Binding this site on the MFS transporter from Pleomorphomonas carboxyditropha meant solving a mixed chemical problem. Its strands and loops set aromatic and aliphatic side chains right beside acidic ones, so a binder had to cover greasy surface without leaving buried polar groups unpaired.

Target sequence: MRIAIDIGGARLTATLADNPSARDFAAMLPLDLTFEDYASIEKIAYLPRKLTTEGSGPFANEAIGDLAYYAPWGNIIFYYGNYRYSNDVIRLGRFDGDIAPLLRDGRFAARITRLP

The starting design, an 80-residue minibinder: MSRRERKKRRAFIRFLERLAKHSPEAAEALEKLKKHGDDSESFRRLAREALDALEEDAKANGWSDHDKQHIEIMKEELEE

This is the structural model for those sequences.
């Protein structure tokens, strides 16, 4: 399944992973979320409810452009810096291409929708 | 302080504000950073003090692996 992330006049797309948490996230769409910087490598936004963590666990091949979820806080993460797996993070998918539109200062609104 | 350094300062203050509520020493250092960290040398010194306090509390109180990674990343970023 693919999703669109619309930020102002820019559209990015991402491909969701085949896992229960990613399906749960997709089921909540469409969403209007506000993203902000955290820890110099993350854009984060809080979800209106927590996702299932069924079947979650460590993953490999961490990359810039990963879309993830941090269960204790209930937030989505867009990674724009190098990271390693840490406990309670669940990868939901990955951006399909260039993430430059994410790399703006300050808080920004994004509309996230499912793509056919 | 340059435009790039002011951006870094804002990012550090935002990060510290989220974690310092769990660390009185880091909260105290954050207040010093906000009041006195207006030049490059003061910013780096006071930000390092706040991050060190967070790191000590993370170790002493068994903070999450996720938080410990973020503190490490921010300390590395400060030294660039």
């Amino acid at each position: 399944m693919r999703i669109a992330i619309d930020i102002g006049g820019a559209r990015l797309t991402a491909t969701l992973a085949d896992n229960p948490s990613a399906r749960d996230f997709a089921a909540m769409l469409p969403l209007d979320l506000t993203f902000e910087d955290y820890a110099s490598i993350e854009k984060i936004a809080y979800l209106p409810r927590k996702l299932t963590t069924e079947g979650s666990g460590p993953f490999a091949n961490e990359a810039i452009g990963d879309l993830a979820y941090y269960a204790p806080w209930g937030n989505i993460i867009f990674y724009y810096g190098n990271y390693r797996y840490s406990n309670d993070v669940i990868r939901l998918g990955r951006f399909d291409g260039d993430i430059a539109p994410l790399l703006r200062d300050g808080r920004f609104a994004a509309r996230i929708t499912r793509l056919p | 302080m340059s435009r790039r350094e002011r951006k870094k300062r804002r990012a550090f203050i935002r990060f510290l504000e989220r974690l310092a509520k769990h660390s009185p020493e880091a909260a105290e250092a954050l207040e010093k950073l906000k009041k006195h960290g207006d030049d490059s040398e003061s910013f780096r010194r006071l930000a390092r003090e706040a991050l060190d306090a967070l790191e000590e509390d993370a170790k002493a109180n068994g903070w999450s692996d996720h938080d410990k990674q973020h503190i490490e990343i921010m300390k590395e970023e400060l030294e660039e």

All structures and the effects of all swaps were inferred from prediction, not measured. At the start, the binder's helix 1 met target Glu36, Tyr38, Ala39 and Asp105, while helix 4 reached from target Ala39, Ile41 and Glu42 across to Tyr70, Arg84 and Ser86.

The first mutant, H66R, was predicted to be tolerated, and the starting design remained the current lead. In helix 4, His66 had rested against target Tyr70 and Val89 and hydrogen-bonded to Ser86. Arginine instead reached target Tyr38, Tyr70 and Trp73 and formed a salt bridge with Glu42, which lost its packing against binder His70. The gains and losses may have cancelled.

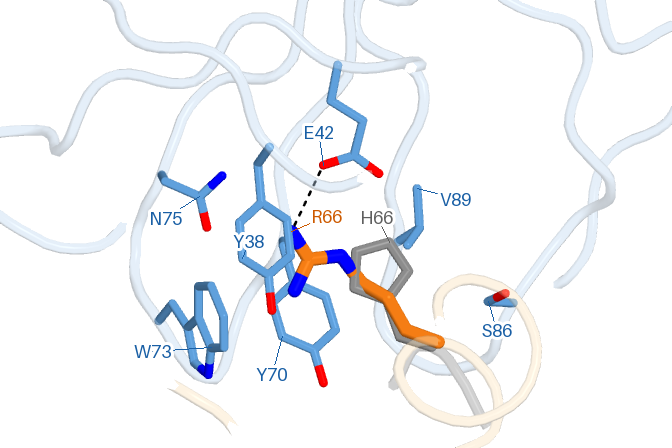
H66R, with the old side chain gray, the new one orange, and target residues including Glu42, Tyr70 and Trp73 blue. These views use one predicted model apiece and draw its polar contacts as dashes; the text counts only contacts that most of the models share.

Q69E, also in helix 4, was predicted to impair binding severely. Gln69 had lain against target Arg84 and hydrogen-bonded to its backbone. The mutant could not be placed reliably, so any explanation is tentative, but glutamate lacks the amide that can donate such a bond.

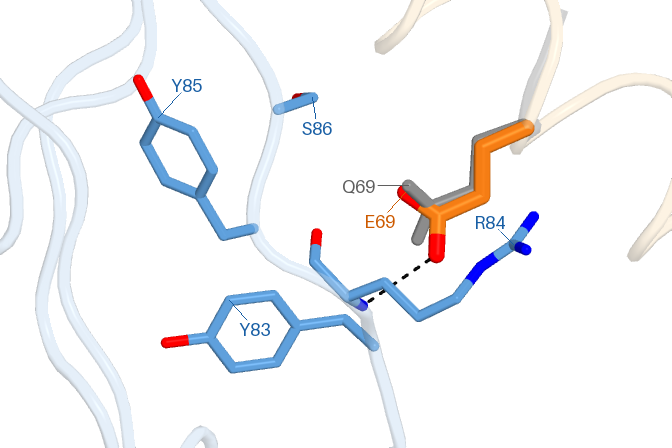
Q69E beside target Tyr83, Arg84, Tyr85 and Ser86.

With R18Y in helix 1, the modelled interaction got weaker. Arginine's salt bridge to target Glu36 gave way to ring contacts with Tyr38, Ile44, Tyr46 and Trp73. Binder Arg14 took over Glu36, but His70 lost its packing against target Glu42, and the wider aromatic contact apparently did not pay for the rearrangement.

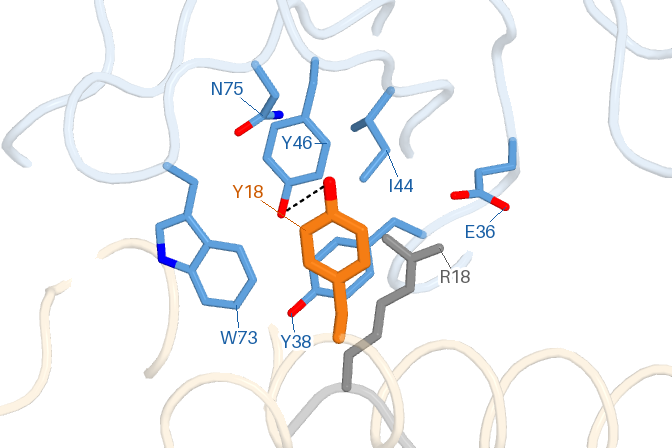
R18Y among target Glu36, Tyr38, Ile44, Tyr46 and Trp73.

H66V was expected to reduce affinity. Valine kept the contact with target Tyr70 but gave up Val89 and the hydrogen bond to Ser86, probably because it is shorter than histidine and has no polar group.

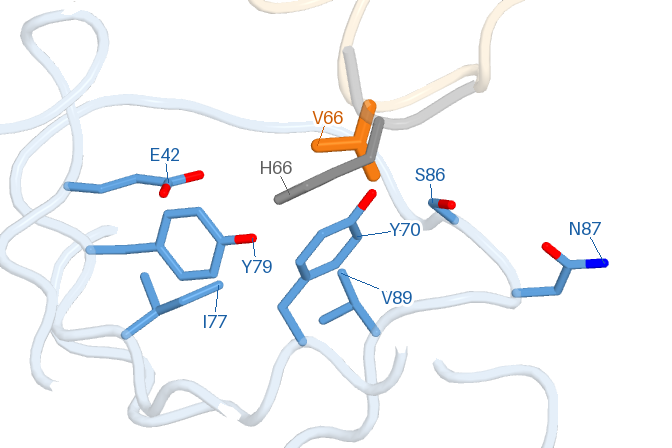
H66V near target Tyr70, Ser86 and Val89.

The modelled interface deteriorated sharply with R14Q/F15M in helix 1. Position 14 only grazed the target before and after, while methionine retained target Tyr38 but not the Ala39 contact that Phe15 had made. Binder Arg18 also lost its salt bridge to target Glu36. Neither swap was tested alone.

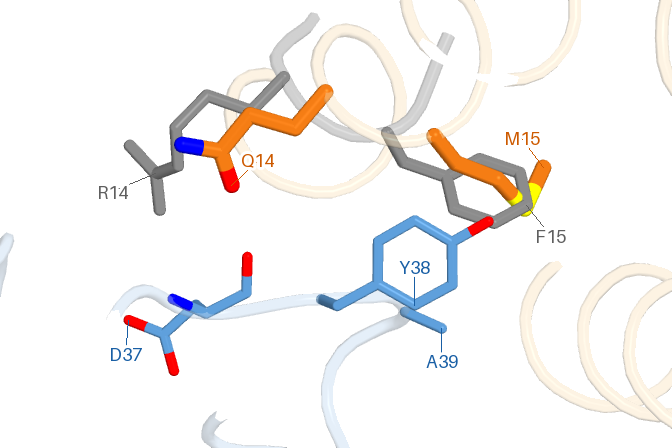
R14Q/F15M opposite target Asp37, Tyr38 and Ala39.

E72R/I73M in helix 4 was predicted to be highly damaging. Glu72 had formed a salt bridge with target Arg84, and Ile73 had sat against target Ile41. The mutant's placement was too uncertain to read, leaving charge repulsion and a poorer hydrophobic fit both plausible.

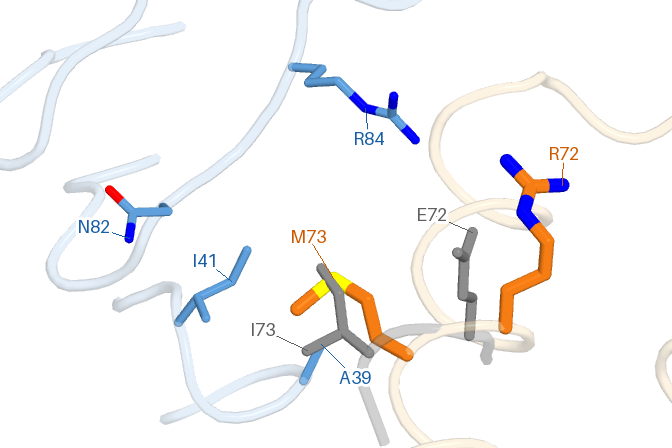
E72R/I73M with target Ala39, Ile41, Asn82 and Arg84.

E77V was expected to enhance affinity, and this mutant became the current lead. Both side chains at this helix 4 position merely brushed target Ser40, although binder Asp67 gained contact with target Tyr70. The local contacts did not explain the result; shedding a negative charge near an acidic surface may have helped.

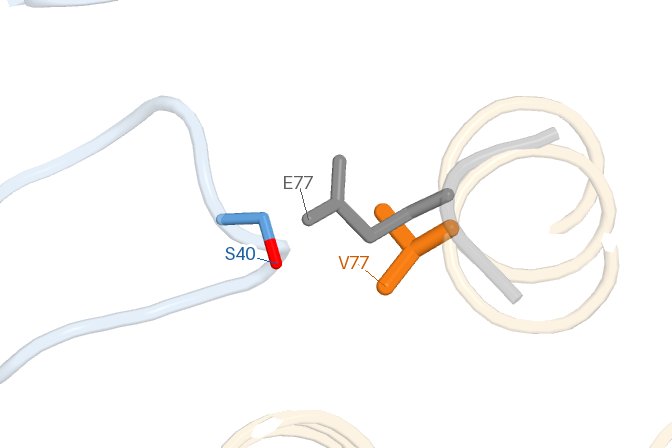
E77V next to target Ser40.

On that background, H66G made the modelled interaction much weaker. Glycine lost the ring's contacts with target Tyr70 and Val89 and only skimmed Ser86 and Asp88. It may also have loosened helix 4, and a new hydrogen bond from binder Ser64 to target Asp88 did not compensate.

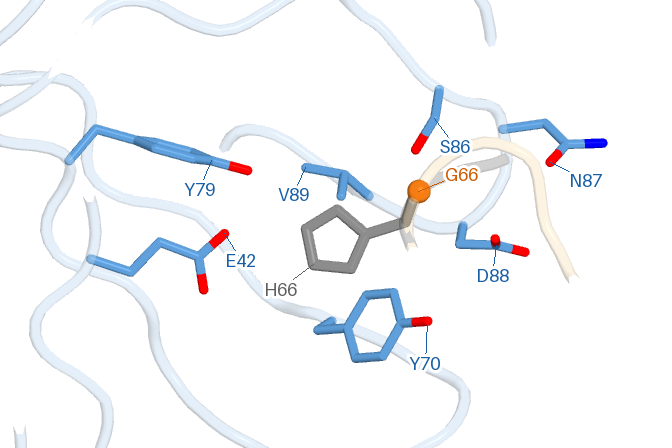
H66G facing target Tyr70, Ser86, Asp88 and Val89.

H66K was predicted to impair binding greatly. Lysine kept target Tyr70 and Val89 and added a salt bridge to Glu42 and a backbone hydrogen bond with Ser86. Elsewhere, however, binder His22 lost its hydrogen bond to target Tyr46, and binder Asp67 and His70 lost packing against target Tyr70 and Glu42, respectively. Those losses may have outweighed the new charge pair.

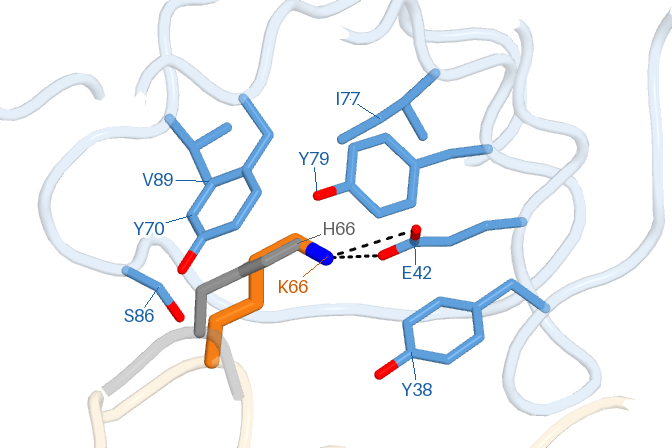
H66K with target Glu42, Tyr70, Ser86 and Val89.

The modelled interface improved with R18E, which joined E77V in the current lead. Glutamate surrendered the salt bridge to target Glu36, kept Tyr38 and Ile44, and gained packing and a hydrogen bond with Tyr46. Binder Arg14 left its salt bridges with target Asp37 and Asp105 to pair with Glu36 and bond to the Asp37 backbone. The benefit probably came from this exchange of partners as a whole.

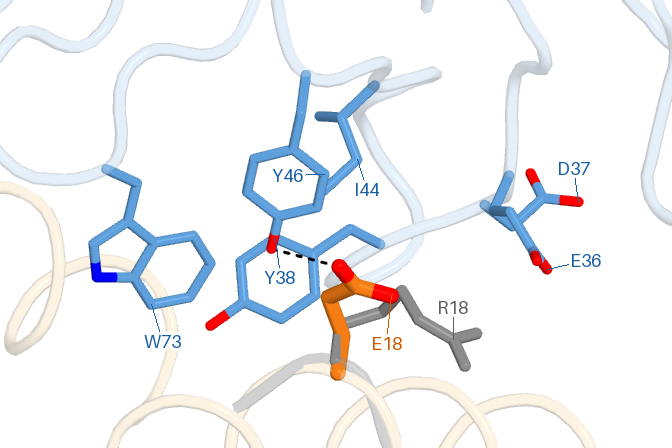
R18E amid target Glu36, Asp37, Tyr38, Ile44 and Tyr46.

H70Y in helix 4 was expected to reduce affinity substantially. Tyrosine preserved histidine's contacts with target Tyr38, Ala39 and Glu42, including the hydrogen bond to Glu42, and added Ile41. Binder Gln69 lost a hydrogen bond to target Ser86, but the contacts hardly explained so large an effect.

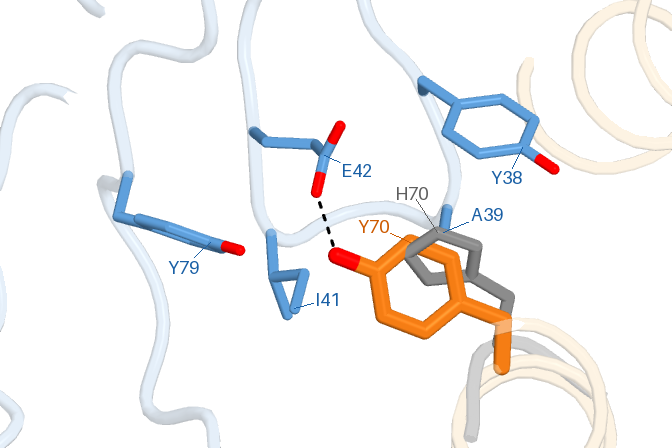
H70Y against target Tyr38, Ala39, Ile41 and Glu42.

A helical turn further on, M74Y was predicted to be very damaging. Methionine had touched target Ala39, whereas tyrosine contacted both Ala39 and Ser40 and hydrogen-bonded to their backbone. Its bulk may have disturbed helix 1, where binder Arg14, Phe15 and Glu18 lost interactions with target Asp37, Ala39 and Ile44, respectively.

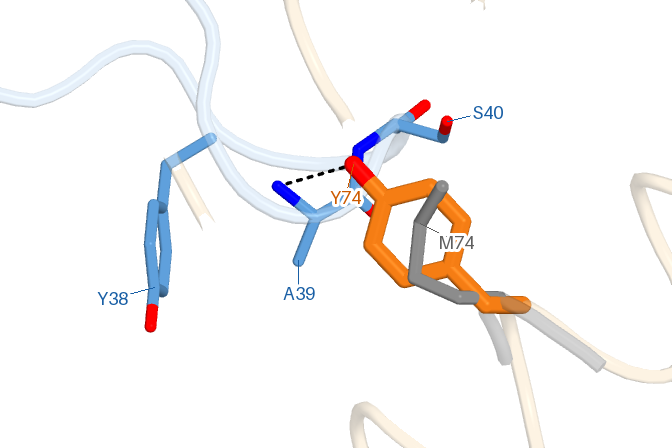
M74Y beside target Tyr38, Ala39 and Ser40.

R10K/S64P was predicted to be advantageous, and both swaps were carried into the current lead. In helix 1, Arg10 had lacked a steady partner, and lysine made only glancing contact with target Asp105. In the loop before helix 4, proline gave up serine's hydrogen bond to target Tyr70, while binder His66 gained one to target Glu42. Proline may have stiffened the loop usefully, though the two swaps were never separated.

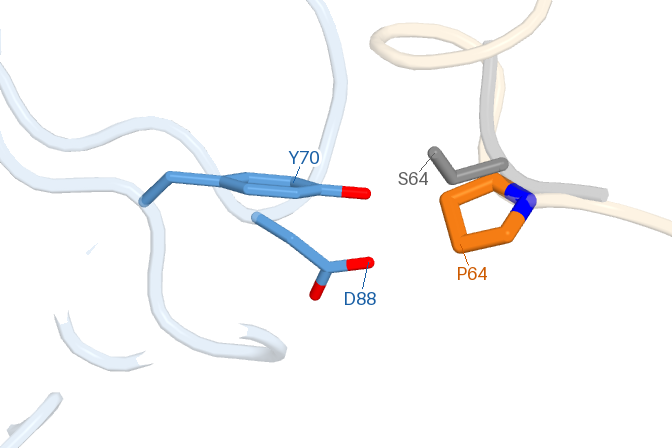
S64P near target Tyr70 and Asp88.

With E18Y/L19Q in helix 1, the modelled interface deteriorated badly. Tyr18 reached target Trp73 but lacked glutamate's hydrogen bond to Tyr46, and Gln19 traded leucine's hydrophobic contact with target Trp73 for a hydrogen bond to Tyr38. Binder Arg14, Phe15 and His22 also lost interactions, suggesting a disturbance along the helix.

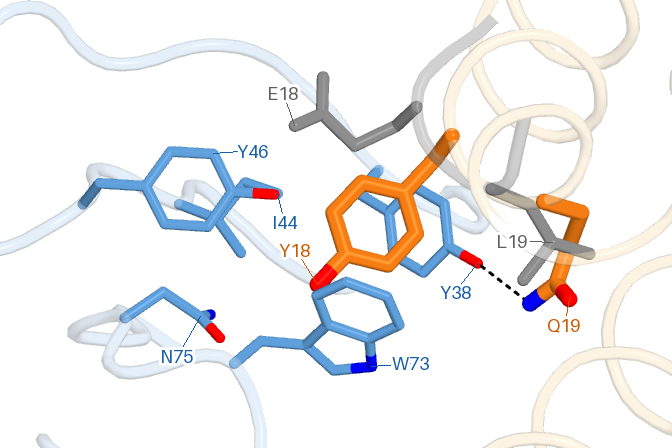
E18Y/L19Q among target Tyr38, Ile44, Tyr46 and Trp73.

E18F/H66L left the modelled interaction far weaker. Both new side chains touched more of the target, but the hydrogen bonds from binder Glu18 to target Tyr46 and from binder His66 to target Glu42 disappeared. Nonpolar contact seemed a poor substitute, although the cost could not be assigned to either swap.

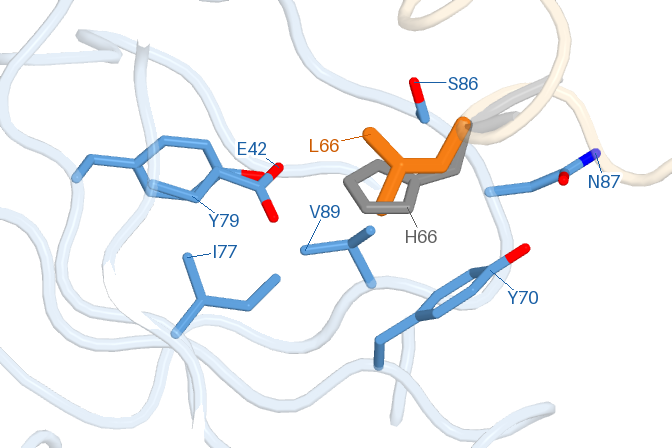
H66L with target Glu42, Tyr70, Ser86 and Val89.

E18W/I73Y was predicted to impair binding. Tryptophan extended to target Trp73 and hydrogen-bonded to Glu36 instead of Tyr46, while Tyr73, like isoleucine, met target Ile41. Binder Arg14 abandoned target Glu36 for its earlier salt bridges with Asp37 and Asp105, perhaps undoing part of the benefit of R18E.

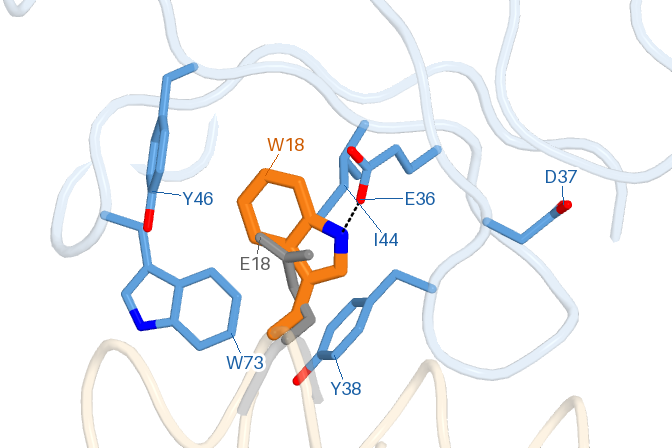
E18W near target Glu36, Asp37, Tyr46 and Trp73.

H22R in helix 1 left predicted affinity essentially unchanged and was not kept. Arginine held on to target Trp73 but lost histidine's packing and hydrogen bond with Tyr46. New interactions of binder Glu18 with target Trp73 and binder His66 with target Ser86 may have made up the difference.

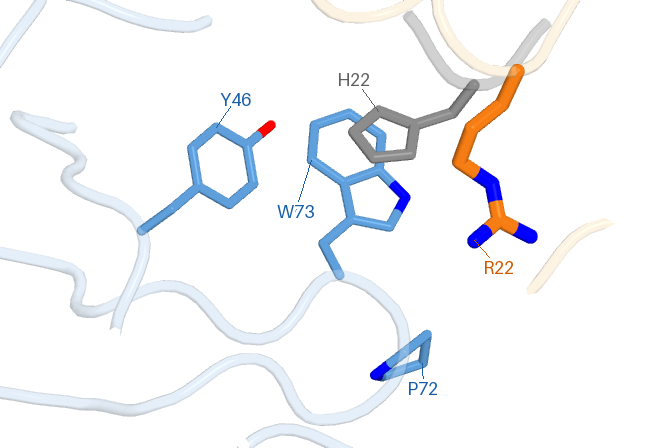
H22R beside target Tyr46, Pro72 and Trp73.

The best design overall carried R10K/R18E/S64P/E77V. Its interface was modelled with confidence, and it was predicted to bind far better than the starting design.

Final sequence: MSRRERKKRKAFIRFLEELAKHSPEAAEALEKLKKHGDDSESFRRLAREALDALEEDAKANGWPDHDKQHIEIMKEVLEE

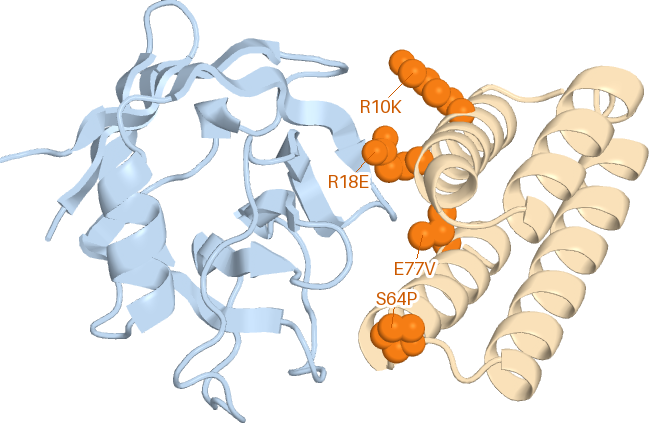
The final complex, with the target pale blue, the binder pale orange and the side chains that differ from the start as orange spheres.

On binder helix 1, the predictions favored Arg14 paired with target Glu36 and a glutamate at 18 hydrogen-bonded to target Tyr46. Hydrophobic Phe15 covered target Tyr38 and Ala39, and Leu19 covered target Trp73, although neither was varied alone. Position 22 accepted histidine or arginine.

On binder helix 4, they favored histidines at 66 and 70, whose rings combined packing with hydrogen bonds to target Glu42; arginine was the only tolerated replacement tried at 66. They also favored a neutral amide at 69 for the backbone of target Arg84, and aliphatic side chains at 73 and 74 over target Ile41 and Ala39. At the binder's margins, Val77 and the combination of Lys10 and Pro64 were preferred.

The predictions argued against aromatics at binder position 18, tyrosine at 70 or 74, glutamate at 69, and glycine, valine or lysine at 66. A swap that added local contacts often fared worse when interactions elsewhere in the interface were lost.